Scientist: A lysine juts from the middle of an exposed strand, in an unbroken run of basic residues. It belongs to our target, an AP2-like integrase N-terminal domain-containing protein from Bacillus, and the binder is a nanobody.

Target: MKKRTKYDDVYIDDNGVIFYQIECQSEGKRIRKKCKVGSDGKPFLSAFEAHKEVTRLKRELNQRRSNDHL

Starting nanobody: QVQLQESGGGLVQAGGSLRLSCAASERTFSRLSVGWFRQAPGREREFLAQISWNRGDEYYAESVKDRTTISRDNAKNTVYLEMNNLNADDTGIYFCAAGRRFNPPLRTSFGYWGQGTQVTVSS

Structure prediction before any mutation:
């Protein structure tokens, strides 16, 4: 079970691990992205750090329109 | 070249759980994103979950997100799929797939595919 934080899309699991979840699309299907680490590959130290990461990701996804990304 | 081997399939009772493994002998497997798909007879191959190589981001199809977990053990060169609360609609061939890309799109990102393992859910 996940617990909400004061930041949208940022949660804490039963083990105390901070993660974010967002909905996105791939190949026309709705999928859920879940991420427990920052760009450095390490667990988030705070909900604020996860909040910053998910906010940046949402901005990038809104700017991308190509299926040939990668 | 990466050769993928699924295991853990078989007959499962409705309401039960499955745990599938996807293994490779190649050490570079830890640098591949790994996904799980399934295909019932006469249906399209369906994305279930993906774990990305660079940060371990997890992606789940919305239809199964509440009962599915993907995980990776790089020491064992293995990726696992756990799915709970199975029903007859979960019957099919489950495939693992791997690729060097870490972003969606899901299906076209994978260049390596296993042979598949059958999962049959009895009522």
């Amino acid at each position: 079970m996940k617990k909400r934080t004061k930041y949208d899309d940022v949660y804490i699991d039963d083990n105390g691990v901070i993660f974010y979840q967002i909905e996105c699309q791939s190949e026309g299907k709705r999928i859920r992205k879940k991420c427990k680490v920052g760009s450095d590959g390490k667990p988030f130290l705070s909900a604020f750090e996860a909040h910053k990461e998910v906010t940046r990701l949402k901005r990038e996804l809104n700017q991308r329109r190509s299926n040939d990304h990668l | 070249q990466v050769q993928l081997q699924e295991s853990g399939g078989g007959l499962v009772q409705a309401g039960g759980s499955l745990r599938l493994s996807c293994a490779a002998s190649e050490r570079t497997f830890s640098r591949l994103s790994v996904g799980w798909f399934r295909q019932a007879p006469g249906r399209e191959r369906e994305f279930l979950a993906q774990i990305s190589w660079n940060r371990g981001d997890e992606y789940y199809a919305e239809s199964v997100k509440d009962r599915t977990t993907i995980s990776r053990d790089n020491a064992k060169n293995t990726v696992y799929l756990e799915m709970n609360n199975l029903n007859a609609d979960d019957t099919g061939i489950y495939f693992c797939a791997a690729g060097r890309r870490f972003n969606p799109p899901l299906r076209t990102s994978f260049g390596y595919w296993g042979q598949g393992t059958q999962v049959t859910v009895s009522s």

Colleague: That is target Lys33, numbering each chain sequentially. In the starting design it pairs with nanobody Asp57, while nanobody residues 58, 60 and 62 hydrogen-bond, backbone to backbone, along the same strand. All structures and binding effects here are computed, and none has been tested experimentally.

Scientist: What do the nanobody mutations Arg55Ser and Glu58Tyr do together?

Colleague: The variant ranks lower, with no reliable binding pose. These CDR2 mutations remove the side chains forming salt bridges with target Glu53 and Lys36, respectively. Either loss could matter.

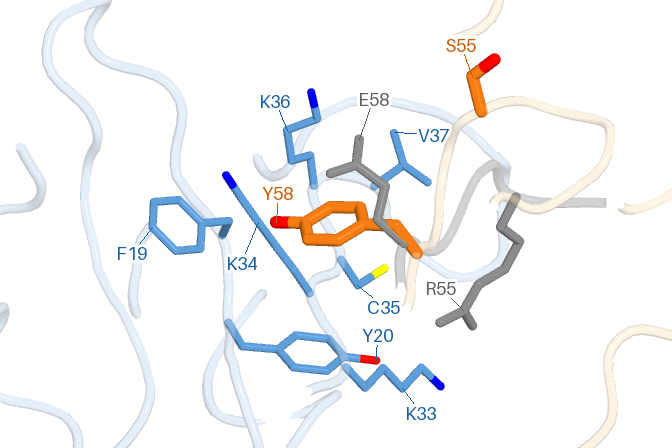
Arg55Ser and Glu58Tyr overlaid on the parent's pose near target Lys33 to Val37, with old side chains gray, new ones orange and target residues blue. In every panel, a dashed line is a polar contact in that particular model; a bond that most other predictions lack is treated as absent in the text.

Scientist: And Glu58Gln alone?

Colleague: Predicted affinity falls, and the pose becomes uncertain. Glutamine keeps glutamate's shape and could still bond to target Lys34 through its backbone, so the missing charge is the likely problem on this basic surface.

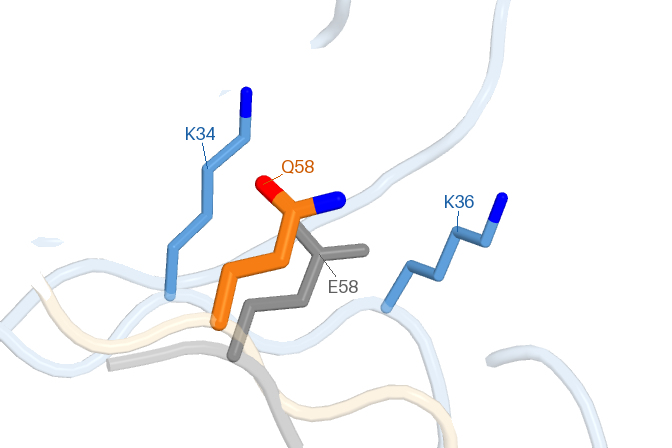
Glu58Gln beside target Lys34 and Lys36.

Scientist: Suppose Glu58Gln comes with Ser109Tyr?

Colleague: That also ranks below the parent. Ser109, in CDR3, has no stable contact with the target, and adding an aromatic ring there fails to restore a well-defined complex.

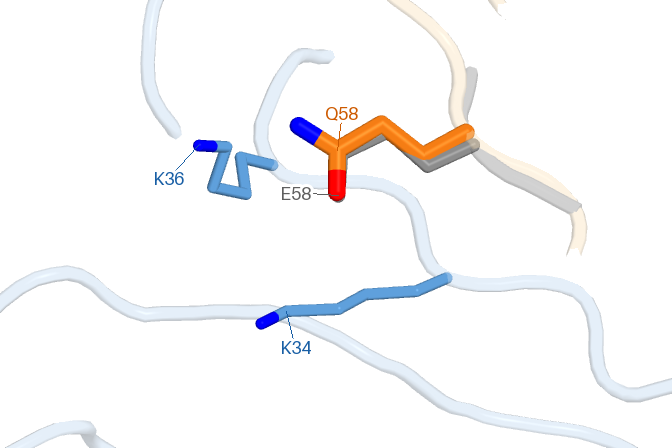
Glu58Gln overlaid on the parent's pose, with target Lys34 and Lys36.

Scientist: How about Arg55Tyr with Tyr59Gly?

Colleague: The pair is predicted to diminish binding, and its placement is unresolved. The parent's Tyr59 lies against target Ile31 and Lys33. Glycine strips away that ring and may loosen the strand, though Arg55's salt bridge goes too.

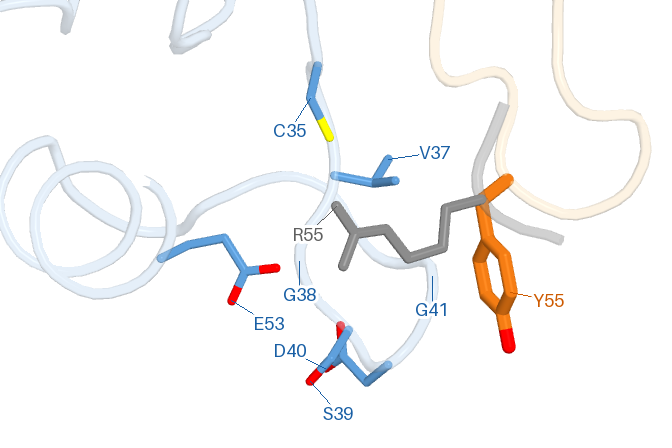
Arg55Tyr overlaid on the parent's pose, near target Val37, Ser39 and Glu53.

Scientist: What about Pro105Ala and Arg107Asn in CDR3?

Colleague: This variant is less likely to bind, by the model, and has no dependable pose. Pro105 only grazes target Ser26 and Arg107 has no regular partner, so the contacts explain little. Losing proline's rigidity may contribute.

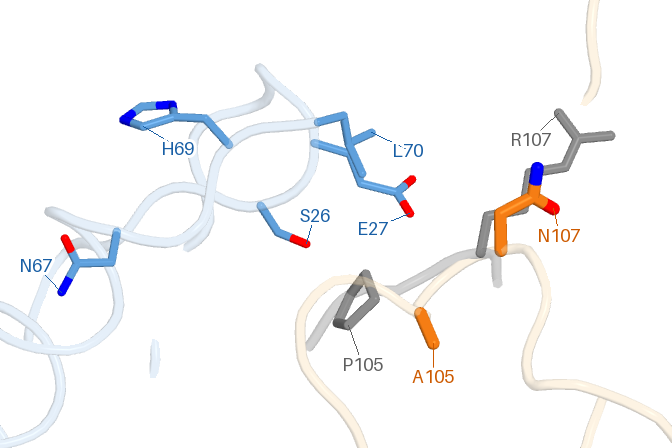
Pro105Ala and Arg107Asn near target Ser26 and Glu27.

Scientist: And Arg101Ser?

Colleague: It is predicted to be neutral, so the parent stays. Neither side chain at this CDR3 position engages the target consistently. Nanobody Leu106 loses its contact with target Ser26, at no apparent cost.

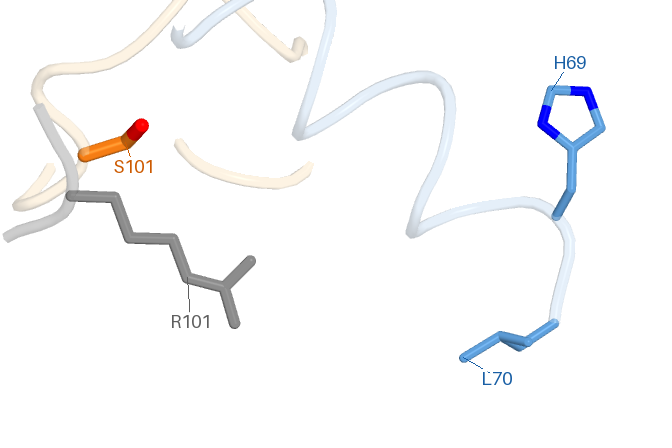
Arg101Ser with target His69 and Leu70.

Scientist: What happens with Arg55Val and Pro105Lys?

Colleague: Predicted affinity falls, with no clear docking arrangement. Valine cannot pair with target Glu53 as arginine does, and lysine adds positive charge against an already basic target. Their effects can't be separated.

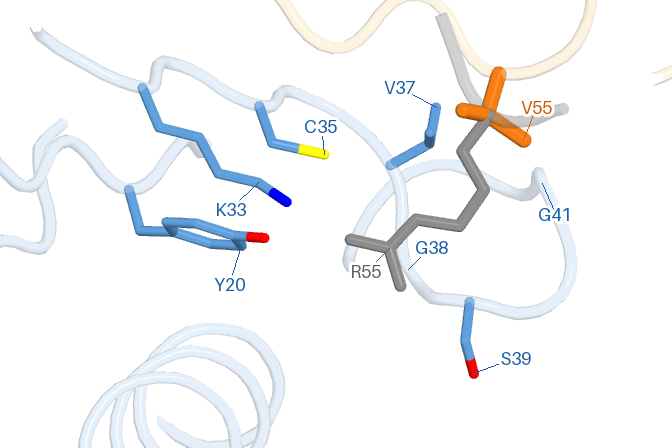
Arg55Val near target Lys33, Val37 and Ser39.

Scientist: Asp57Asn with Pro105Tyr?

Colleague: They are predicted to be deleterious, and the pose is again unreliable. Asparagine gives up the charge that pairs with target Lys33, while tyrosine replaces a compact, rigid residue near Ser26. Both are plausible causes.

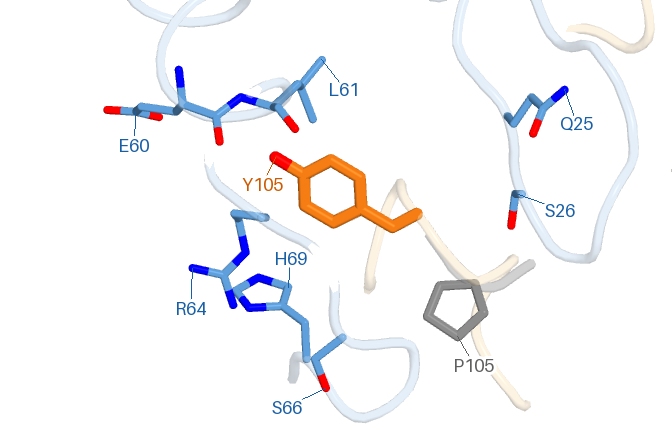
Pro105Tyr overlaid on the parent's pose, near target Gln25 and Ser26.

Scientist: What does Glu58Trp do by itself?

Colleague: It ranks lower and leaves the complex poorly defined. Tryptophan offers a broad surface for packing, but apparently that is no substitute for an acid near target Lys34 and Lys36.

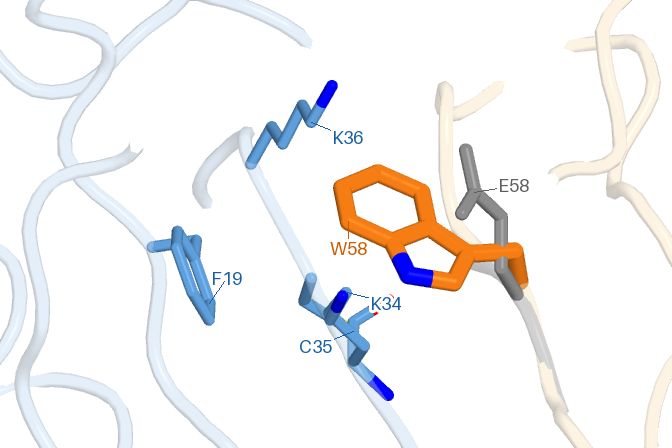
Glu58Trp among target Phe19, Lys34, Cys35 and Lys36.

Scientist: And Glu58Ala with Thr108Asn?

Colleague: The combination is predicted to diminish binding, without a settled pose. Thr108 in CDR3 merely brushes target Glu27. Given the single mutations at 58, I suspect the lost acid.

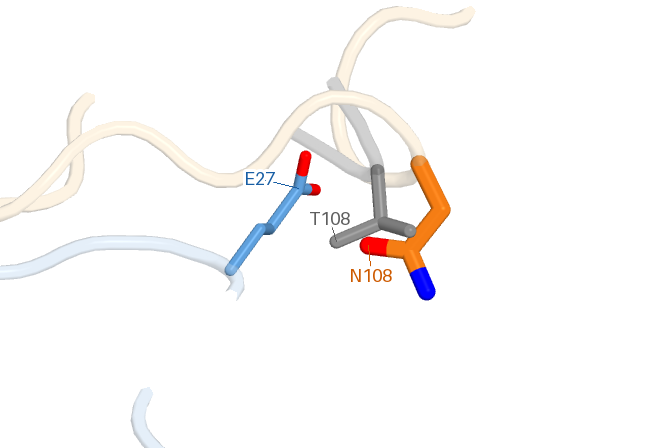
Thr108Asn overlaid on the parent's pose, beside target Glu27.

Scientist: How do Phe102Leu and Asn103Gly fare?

Colleague: This variant ranks higher and becomes the parent. Neither CDR3 position holds a lasting target contact before or after, and Leu106 stops resting on target Ser26. The contacts don't explain the gain, although glycine may let the loop turn more easily.

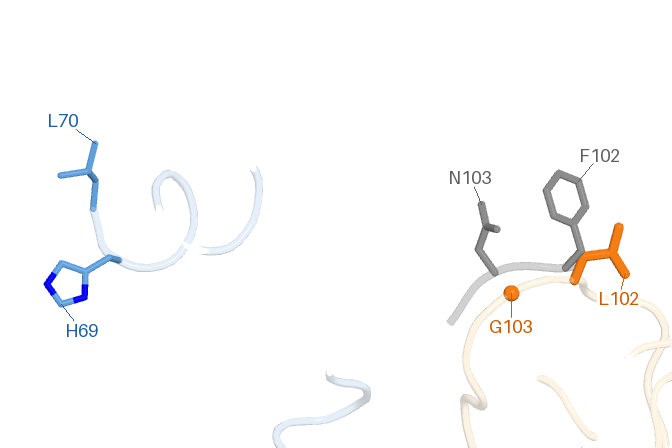
Phe102Leu and Asn103Gly with target His69 and Leu70.

Scientist: On that parent, what about Phe29Leu and Ser52Thr?

Colleague: Predicted affinity rises, and both carry forward. Position 29 in CDR1 and position 52 in CDR2 make no persistent contact in either form. Any benefit is presumably indirect, perhaps through the shape of the loops.

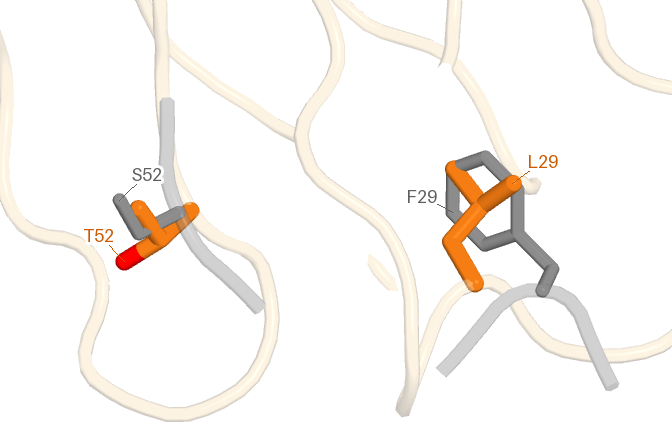
Phe29Leu and Ser52Thr, with no target residue close enough to draw.

Scientist: Gly56Tyr together with Leu106Phe?

Colleague: That ranks far lower. Phenylalanine sits against target Glu27 much as leucine does in the current parent. Tyr56 gains contact with target Val37, but neighboring Arg55 loses its own packing there and its hydrogen bonds to the Val37 and Gly38 backbone. The new ring may displace the tip of CDR2.

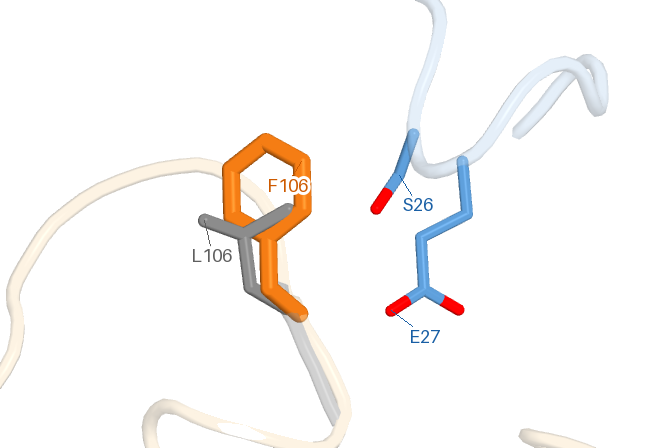
Leu106Phe beside target Ser26 and Glu27.

Scientist: What about Asp57Glu?

Colleague: It is predicted to boost binding and joins the parent. Glutamate keeps the salt bridge to target Lys33 and the packing against Lys33 and Cys35. Its extra methylene may let the partners settle differently: nanobody Glu62 now pairs with target Arg30, and Pro105 rests on Ser26. That comes despite nanobody Lys65 approaching the like-charged Arg30, and Glu58 losing its bridge to Lys36, though it has one to Lys34.

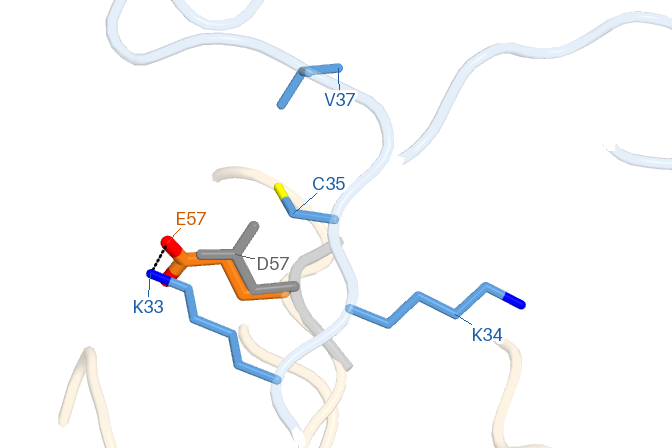
Asp57Glu with target Lys33, Lys34, Cys35 and Val37.

Scientist: And Glu58Pro with Arg107Lys?

Colleague: Predicted affinity falls sharply, and no trustworthy pose emerges. Proline lacks both the charge and a backbone NH, so it would end Glu58's salt bridge with target Lys34 and could disrupt their strand pairing. Arg107 bonds to target Glu27 through its backbone, which lysine could in principle preserve, but its share is unknown.

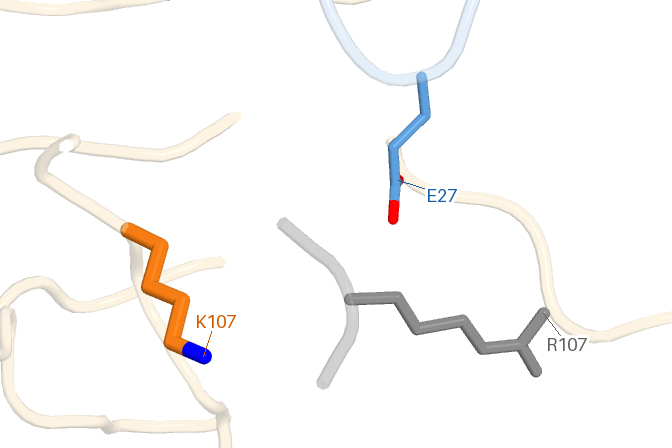
Arg107Lys overlaid on the parent's pose, beside target Glu27.

Scientist: What do Pro104Ala and Arg107Gly do?

Colleague: They are predicted to be deleterious. Ala104 packs against target Ser26, which proline only skims, but Gly107 loses the hydrogen bond to Glu27. Nanobody Pro105 also loses its bond to Ser26, Phe47 leaves target Ile31, and Tyr59 leaves Cys24. A floppier CDR3 could account for such scattered losses.

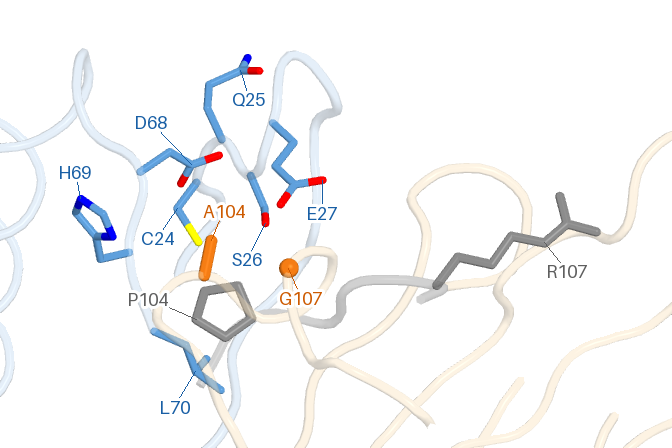
Pro104Ala and Arg107Gly near target Cys24 to Glu27.

Scientist: Arg55Trp with Tyr59Asp?

Colleague: By the model, this variant is much less likely to bind, and its pose is undetermined. The parent's Tyr59 covers target Cys24, Ile31 and Lys33. Aspartate might suit the lysine, but it cannot replace that nonpolar surface. Tryptophan may also be too bulky where Arg55 meets target Val37.

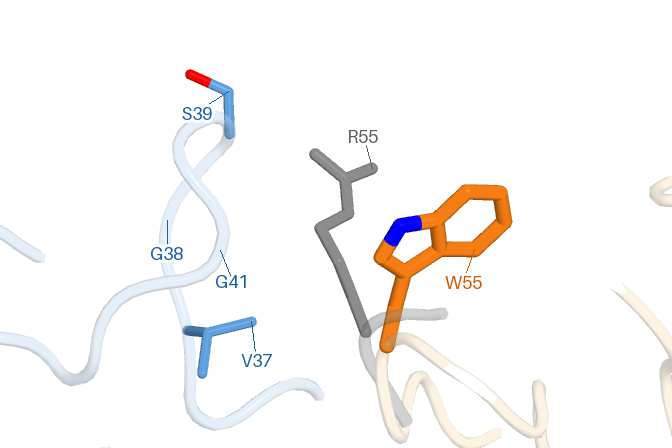
Arg55Trp overlaid on the parent's pose, near target Val37, Gly38 and Ser39.

Scientist: How about Arg55Thr with Arg107Lys?

Colleague: It ranks far below the parent. Threonine makes only glancing contact with target Cys35 and Val37, and Lys107 loses the backbone hydrogen bond to Glu27. Nanobody Tyr60 gains packing on target Lys34, and Lys65 moves away from Arg30, but these evidently don't compensate. Either weakened contact could be responsible.

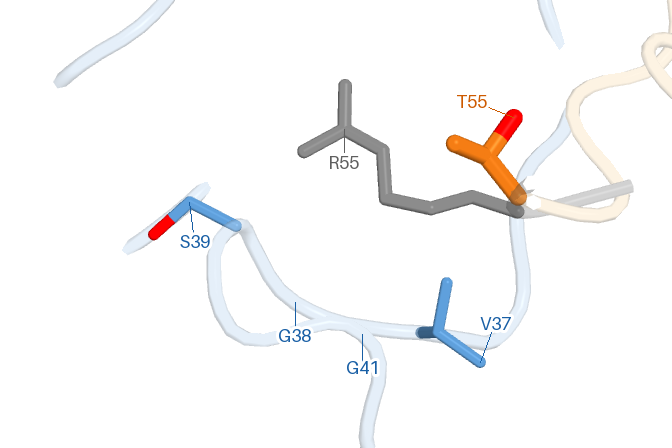
Arg55Thr near target Val37, Gly38 and Ser39.

Scientist: And Arg55Leu with Leu106Ile?

Colleague: Predicted affinity rises, and both mutations are kept. Leucine preserves the packing on target Val37, and isoleucine stays against Glu27. Leucine may offer enough nonpolar reach while shedding a positive charge near a basic surface, but neither mutation can take the credit alone.

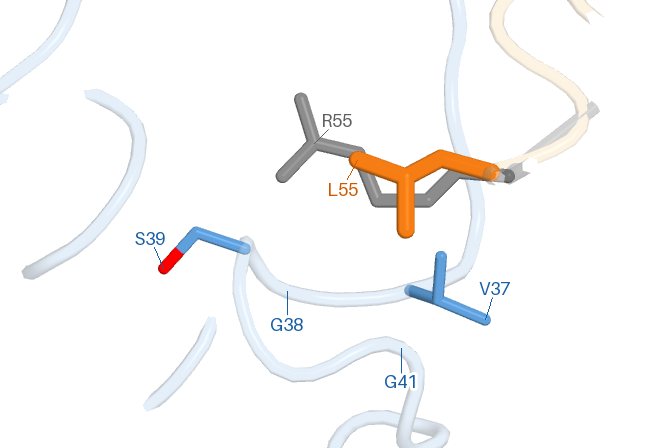
Arg55Leu near target Val37, Gly38 and Ser39.

Scientist: Which design comes out best overall?

Colleague: That last variant. It carries Phe29Leu, Ser52Thr, Arg55Leu, Asp57Glu, Phe102Leu, Asn103Gly and Leu106Ile, ranks far above the start, and has a confidently predicted interface.

Final nanobody: QVQLQESGGGLVQAGGSLRLSCAASERTLSRLSVGWFRQAPGREREFLAQITWNLGEEYYAESVKDRTTISRDNAKNTVYLEMNNLNADDTGIYFCAAGRRLGPPIRTSFGYWGQGTQVTVSS

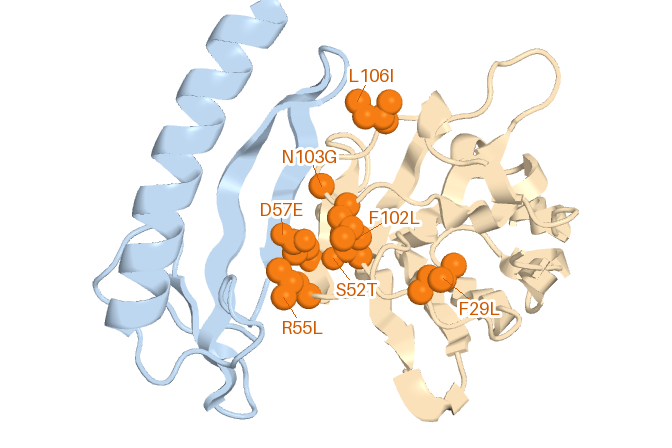
The final complex, with the target pale blue, the nanobody pale orange and side chains that differ from the start as orange spheres.

Scientist: So what does this target want from a binder?

Colleague: The predictions favor strand pairing, with nanobody residues 58 and 60 bonded to the backbones of target Lys34 and Arg32, supported by acidic side chains. Glu57 pairs with target Lys33, and framework Glu62 and Asp66 pair with Arg30 and Arg32. Glutamate is also preferred at 58, although it has no salt bridge in the final model.

They also favor nonpolar cover: nanobody Phe47 and Tyr59 over target Ile31, and a medium-sized aliphatic residue at 55 against Val37. In CDR3, Pro105, Ile106 and Arg107 hold target Ser26 and Glu27, partly through backbone bonds. The clearest thing to avoid is replacing Glu58. On the weaker evidence of paired mutations, avoid neutralizing 57, removing the ring at 59, putting short or aromatic residues at 55, adding bulk at 56 and 106, or replacing Arg107 or the CDR3 prolines.